# Mutating a minibinder against RuvC

The target was the Holliday junction resolvase RuvC.

Target sequence: MRFVGIDPSLHTGLVILSGQGKIIEAKEISKDGSDPARMNALIQEVTYYVQPDDFVAIEGFGYASQRGFLLGGIGWGMRMELYRRGVPYIDVAPSLVKKFAGAKGNANKEKVVLEVYKRWGFESDSNNVIDAFVLAQIARAAKTETKLIQAQKEVLNKLLK

Starting binder sequence: SKKEELEFAKQQHESMFAFLYPEFMEMLKNAPPEKKEQVRKMIEAFLADFQAGMAAFEEALAQ

Every structure and outcome here came from computational prediction, and none from an assay.

## Design 1: Q12→L and F24→H

With Q12→L and F24→H, predicted affinity was lowered relative to the starting binder, which remained the incumbent. Binder F24 had rested against target W76 and M80, while Q12 only grazed target D35. The variant could not be placed reliably. A polar histidine may have suited that greasy patch poorly, but the mutations were not separated.

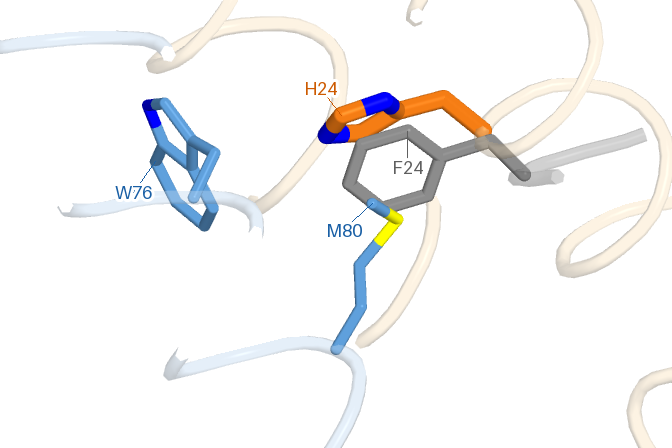
F24→H beside target W76 and M80, with the old side chain gray, the new one orange and target residues blue. Each close-up shows one of several predicted models, with close polar atoms joined by dashes; only those that persist from model to model count as bonds in the text.

## Design 2: F24→Y

F24→Y alone weakened predicted binding and left the binder's position uncertain. Tyrosine adds only a hydroxyl to the ring that had lain against target W76 and M80. The likely inference was that this spot lacked either the room or a hydrogen-bonding partner for it.

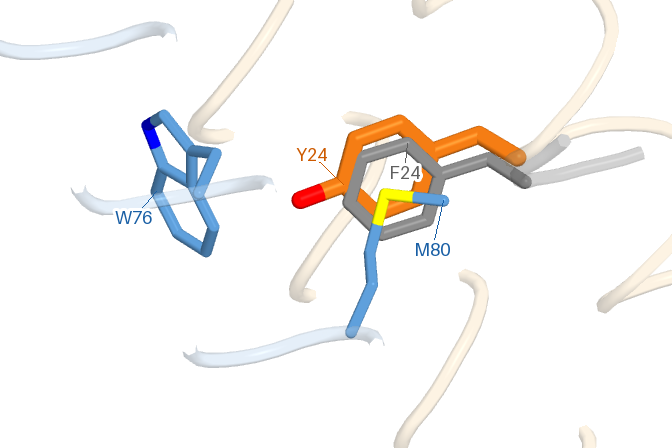
F24→Y beside target W76 and M80.

## Design 3: M27→Q and V39→M

The computed effect of M27→Q with V39→M on binding was negative. Binder M27 had touched target M80 and Y83 from the first helix, and V39 met the same tyrosine from the second. No dependable pose emerged, so added polarity at 27 and added length at 39 both remained suspects.

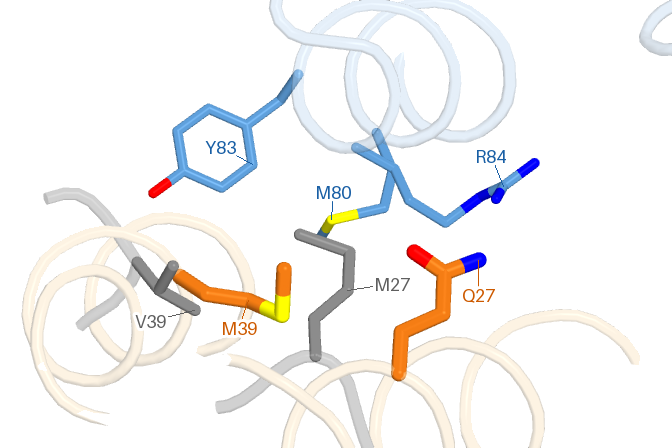
M27→Q and V39→M near target M80, Y83 and R84.

## Design 4: Q12→F, H13→I, M27→Q and F46→W

The predicted verdict on Q12→F, H13→I, M27→Q and F46→W together was detrimental. In the incumbent, these positions had lain by target D35, F69, M80/Y83 and W76, respectively. The new contacts could not be trusted. M27→Q had now appeared in two losing designs, though never alone.

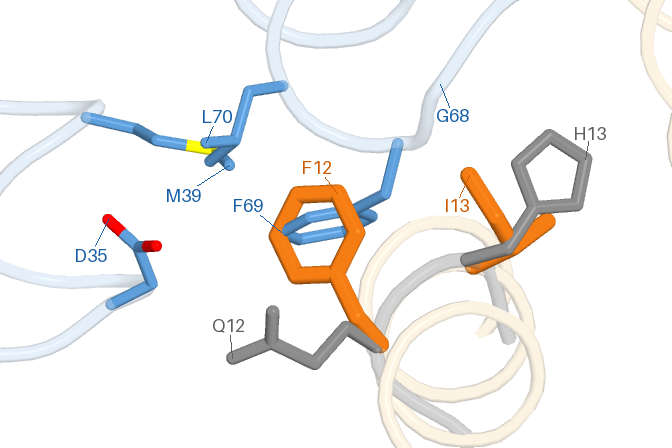
Q12→F and H13→I, laid onto the earlier design's pose, near target D35, M39, F69 and L70.

## Design 5: H13→D and E23→Q

With H13→D and E23→Q, modelled affinity increased, and this design became the incumbent. Binder H13 had simply leaned on target F69. D13 kept that contact, reached target L70 and hydrogen-bonded to its backbone, a job that suits a short carboxylate.

Binder Q23 stayed against target M80 and replaced the salt bridge to target R84 with a hydrogen bond. Elsewhere, binder F17 and D49 picked up target F69, and binder M42 reached target W76. The backbone bond was a plausible source of the gain, but neither mutation was isolated.

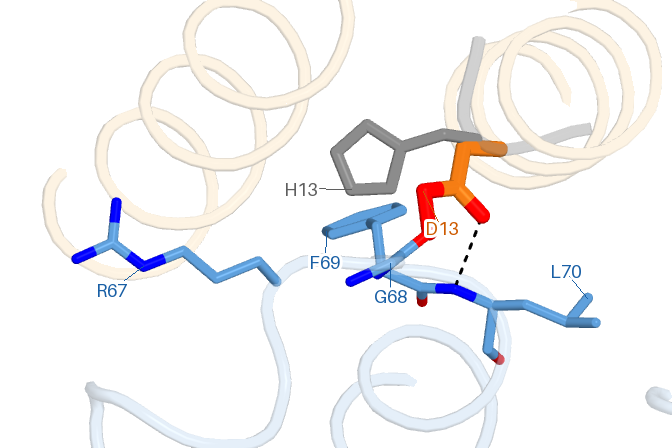
H13→D beside target R67, G68, F69 and L70.

## Design 6: F19→N and M27→F

Given F19→N and M27→F, expected binding was greatly diminished. Binder F19 had covered target P36 and N40, and M27 had sat against target M80 and Y83. Without a credible pose, the loss of a large nonpolar surface at 19 could not be distinguished from crowding by a rigid ring at 27.

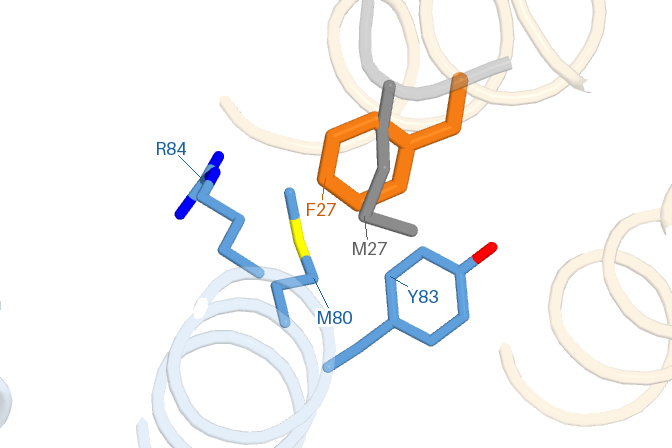
M27→F near target M80, Y83 and R84.

## Design 7: D13→E, F24→M, M27→F and D49→E

Combining D13→E, F24→M, M27→F and D49→E lowered predicted affinity far below the incumbent's. Both glutamates still touched target F69, but binder 13 lost its backbone bond to target L70, and binder 49 lost its bond to target W76. An extra methylene may have carried each carboxylate past its partner.

Binder M24 and F27 both contacted target W76 and M80, yet the pose shifted, and binder K35 and V39 left target Y83. Any of the mutations could have contributed.

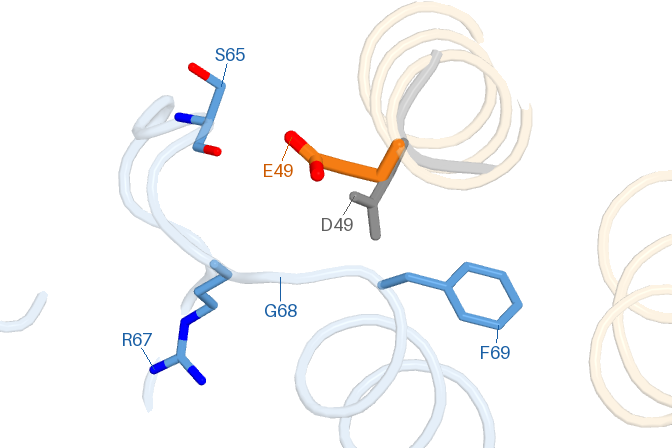
D49→E near target S65, R67, G68 and F69, with the old binder laid onto the new pose.

## Design 8: A48→R

A48→R improved predicted binding and was carried forward. Neither side chain made a lasting contact with the target. Binder M16 gained target D35 and binder L20 gained target M39, while binder D49 slipped off target F69. These indirect changes did not clearly explain the improvement.

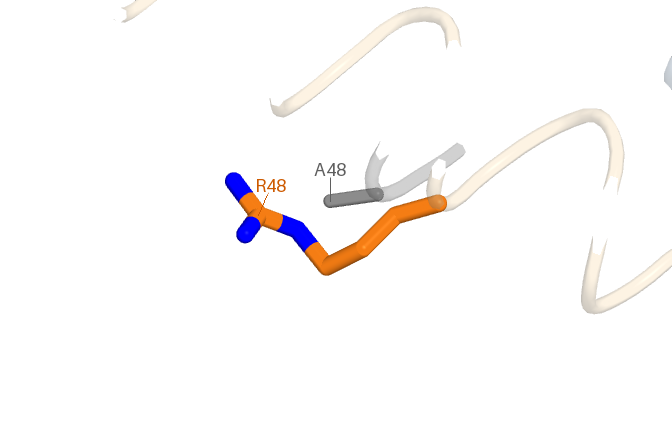
A48→R, with no target residue close enough to be drawn.

## Design 9: M16→I and K41→R

The modelled effect of M16→I with K41→R was positive, and both joined the incumbent. Like the methionine, binder I16 touched target D35, P36 and M39, but it traded target G73 for F69 and L70. Binder D13 added a bond to the backbone of target F69, binder D49 returned to that residue, and binder M42 reached target R79.

Binder position 41 stayed clear of the target. That suggested branched isoleucine fitted the target loop better, although a contribution from R41 was not excluded.

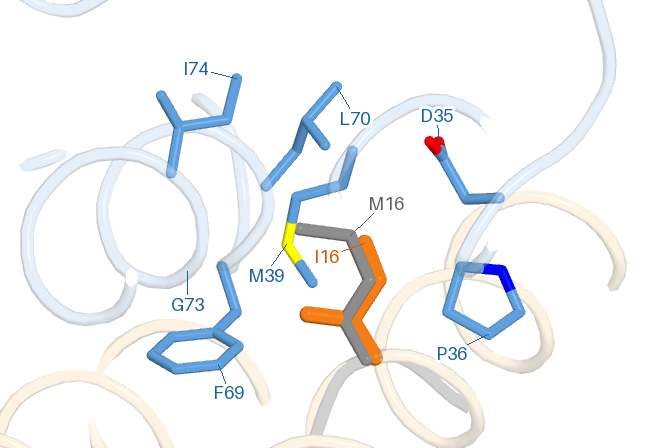
M16→I among target D35, P36, M39, F69, L70 and G73.

## Design 10: A45→G

A45→G was predicted to be beneficial and was kept. Binder A45 had pressed against target W76, whereas glycine only brushed it. Glycine usually costs helix stability, so the gain suggested that even a methyl group had crowded the tryptophan.

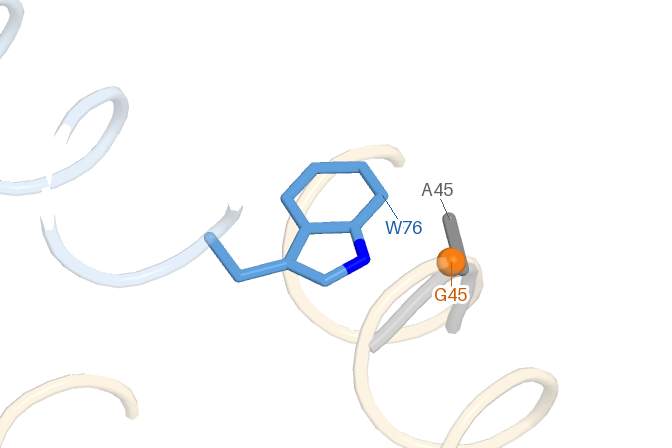
A45→G beside target W76.

## Design 11: F50→V and F57→Q

Predicted affinity decreased with F50→V and F57→Q. Binder 50 still met target F69, and binder 57 still met target G68, though perhaps with less nonpolar surface. On the other helix, binder Q12 lost the bond it had by then formed with the backbone of target D35, and binder I16 lost target P36.

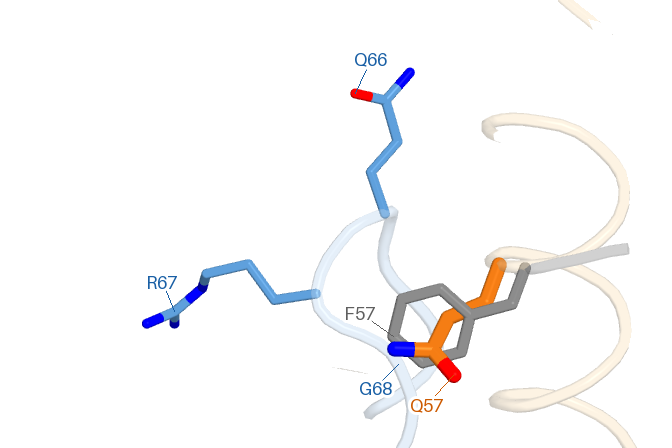
F57→Q near target Q66, R67 and G68.

## Design 12: Q12→E, I16→V, F17→L and F50→M

Given Q12→E, I16→V, F17→L and F50→M, binding was expected to be much diminished. Binder E12 put a negative charge beside target D35, where glutamine had donated a hydrogen bond. The smaller V16 retained only target M39.

Binder L17 lost the phenylalanine's faint touch on target F69. Binder M50 stayed on that residue, but F46 and D49 left it and D13 lost its bond there. Charge repulsion and an underfilled position 16 were both plausible causes.

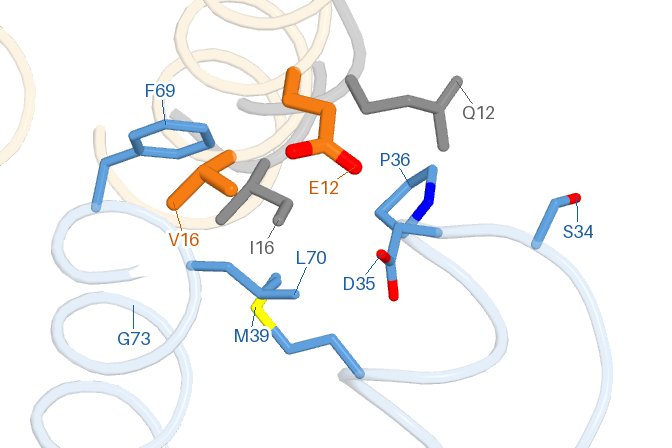
I16→V and Q12→E near target D35, P36, M39, F69 and L70.

## Design 13: G45→W

G45→W sharply lowered computed affinity relative to the incumbent. The new ring made fuller contact with target W76, but binder Q12 lost its bond to target D35, I16 lost target P36, and F57 lost target G68. Bulk here probably propped the binder away from the surface, consistent with glycine having beaten alanine.

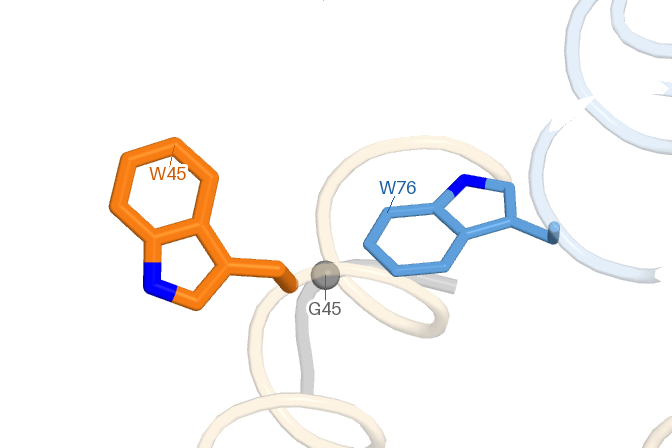
G45→W beside target W76.

## Design 14: Q23→I, K35→F, D49→V and G53→Y

Together, Q23→I, K35→F, D49→V and G53→Y greatly weakened predicted binding and left no reliable placement. Isoleucine and valine could not supply the hydrogen bonds that binder Q23 and D49 had made to target R84 and W76. Rings also replaced binder K35, against target Y83, and binder G53, which had skimmed target G68 and F69. Lost bonds, crowding or both may have mattered.

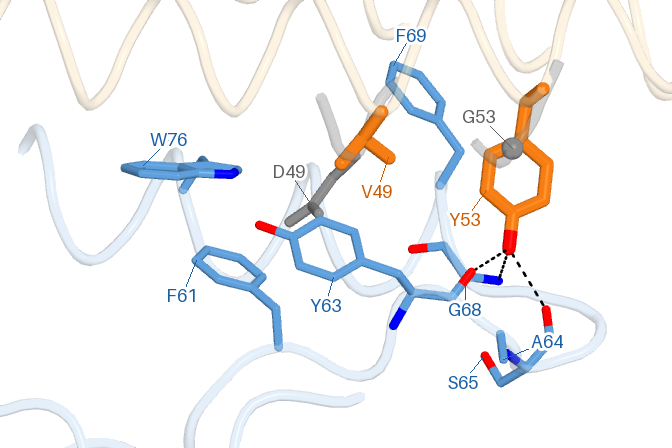
D49→V and G53→Y near target F61, G68, F69 and W76.

## Design 15: S15→A, F46→L, A56→S and F57→L

The predicted effect of S15→A, F46→L, A56→S and F57→L was positive, giving a new incumbent. Binder A56 had made no stable contact, but S56 met target R67 and hydrogen-bonded to the backbone of target G68. Binder L57 kept G68 and added R67.

Binder L46 preserved the contacts with target F69 and W76, A15 remained marginal near target P36, and F17 settled onto target F69. A longer grip on the loop was a reasonable explanation, though no single mutation could be credited.

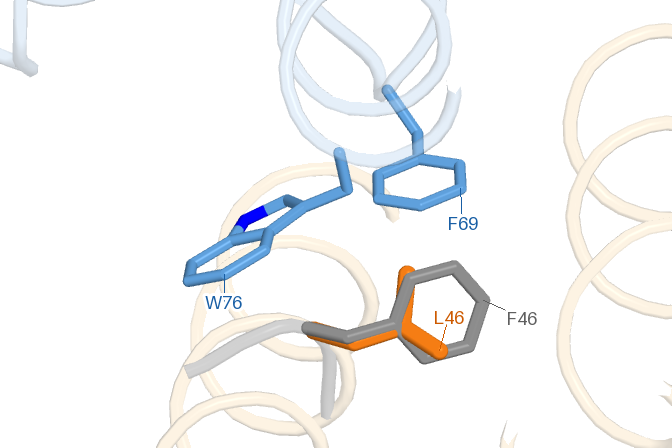
F46→L beside target F69 and W76.

## Design 16: I16→Q, K29→E, L46→F and R48→A

The computed verdict on I16→Q, K29→E, L46→F and R48→A was inconsequential, so the incumbent stayed. Binder Q16 gave up target P36 and L70 but hydrogen-bonded to target D35 and the backbone of G73. Binder D13 exchanged its backbone bond to target F69 for one to L71.

Binder F46 had the same partners as leucine, and positions 29 and 48 stayed off the target. Gains and losses may have cancelled.

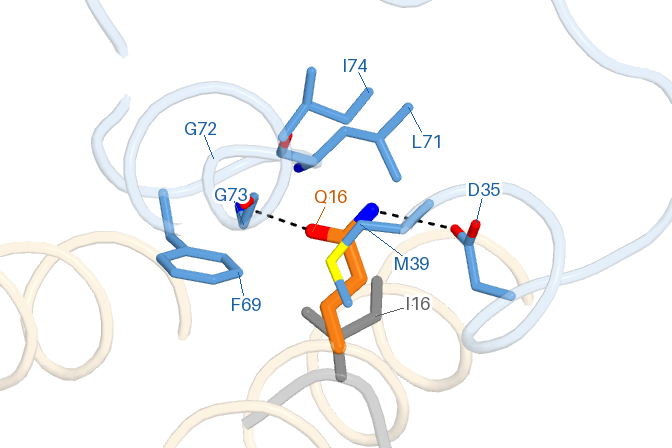
I16→Q among target D35, M39, F69, L71 and G73.

## Design 17: L20→N and Q23→L

Modelled affinity decreased steeply with L20→N and Q23→L, and the pose became uncertain. Binder L20 had nestled against target M39, G73 and M80, a nonpolar setting that probably suited an amide poorly. Leucine at 23 also could not keep the hydrogen bond to target R84.

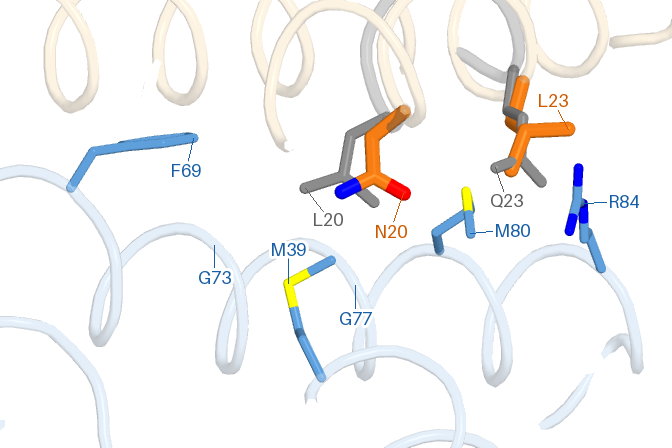
L20→N and Q23→L, laid onto the earlier design's pose, near target M39, G73, M80 and R84.

## Design 18: L57→M

Given L57→M, expected binding was essentially unaltered, and leucine was retained. Both side chains lay against target R67 and G68, suggesting that either medium-sized hydrophobic residue could serve there.

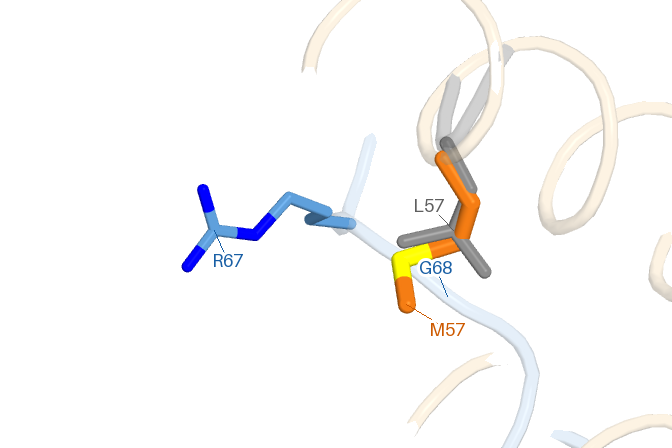
L57→M beside target R67 and G68.

## Design 19: V39→Y

V39→Y left predicted affinity far lower than the incumbent's. Binder Y39 still touched target Y83, and binder Q38 gained a hydrogen bond to it. However, binder Q12 and D13 lost their backbone bonds to target D35 and L70, and D13 left target G68. The larger ring may have levered those distant contacts apart.

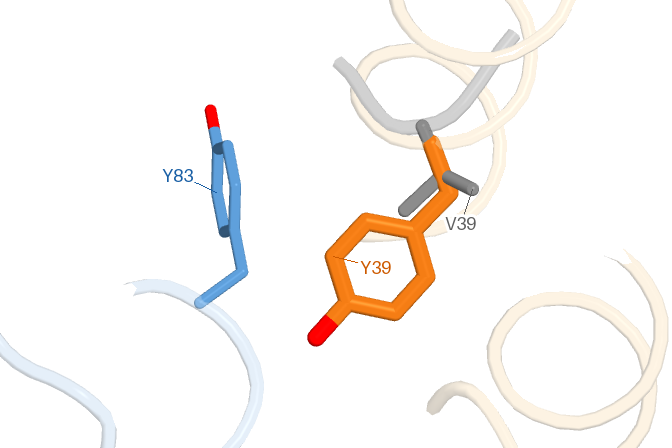
V39→Y beside target Y83.

## The final binder

Design 15 was the best overall, with a confidently modelled interface and far better predicted binding than the start. It carried H13→D, S15→A, M16→I, E23→Q, K41→R, A45→G, F46→L, A48→R, A56→S and F57→L.

Final binder sequence: SKKEELEFAKQQDEAIFAFLYPQFMEMLKNAPPEKKEQVRRMIEGLLRDFQAGMASLEEALAQ

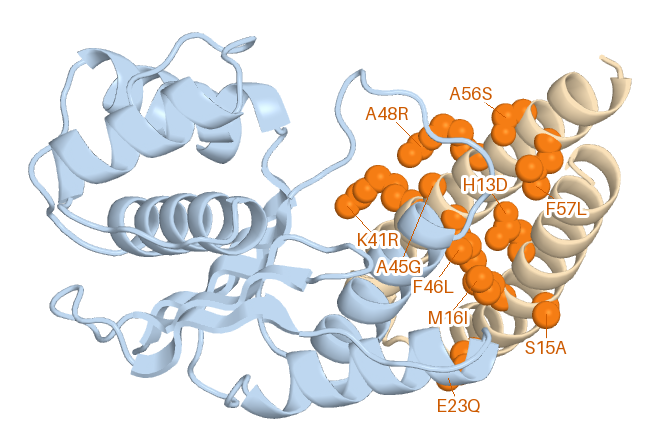
The final complex, with the target pale blue, the binder pale orange and side chains that differ from the start as orange spheres.

## What RuvC wanted from a binder

The predictions favored a nonpolar binder face over the target's helices: I16, F19 and L20 around target M39, F24 on target W76 and M80, and M27, V39 and M42 around target Y83. Binder L46 spanned target F69 and W76, F50 adjoined F69, and leucine or methionine at 57 covered target R67 and G68. Glutamine at 16 was tolerated in one combination.

They also favored well-placed polar side chains, many aimed at loop backbone: binder Q12 to target D35, D13 to target F69 and L70, and S56 to target G68. Binder Q23 and D49 bonded to target R84 and W76. Arginine at binder 48 helped without an evident contact.

The clearest things to avoid, each tested alone, were bulk at binder 45, where glycine did best, and tyrosine at 24 or 39. Combined mutations argued more tentatively against an acid at 12, valine at 16, asparagine at 19 or 20, glutamine or phenylalanine at 27, longer acids at 13 and 49, and nonpolar residues at 23 or 49.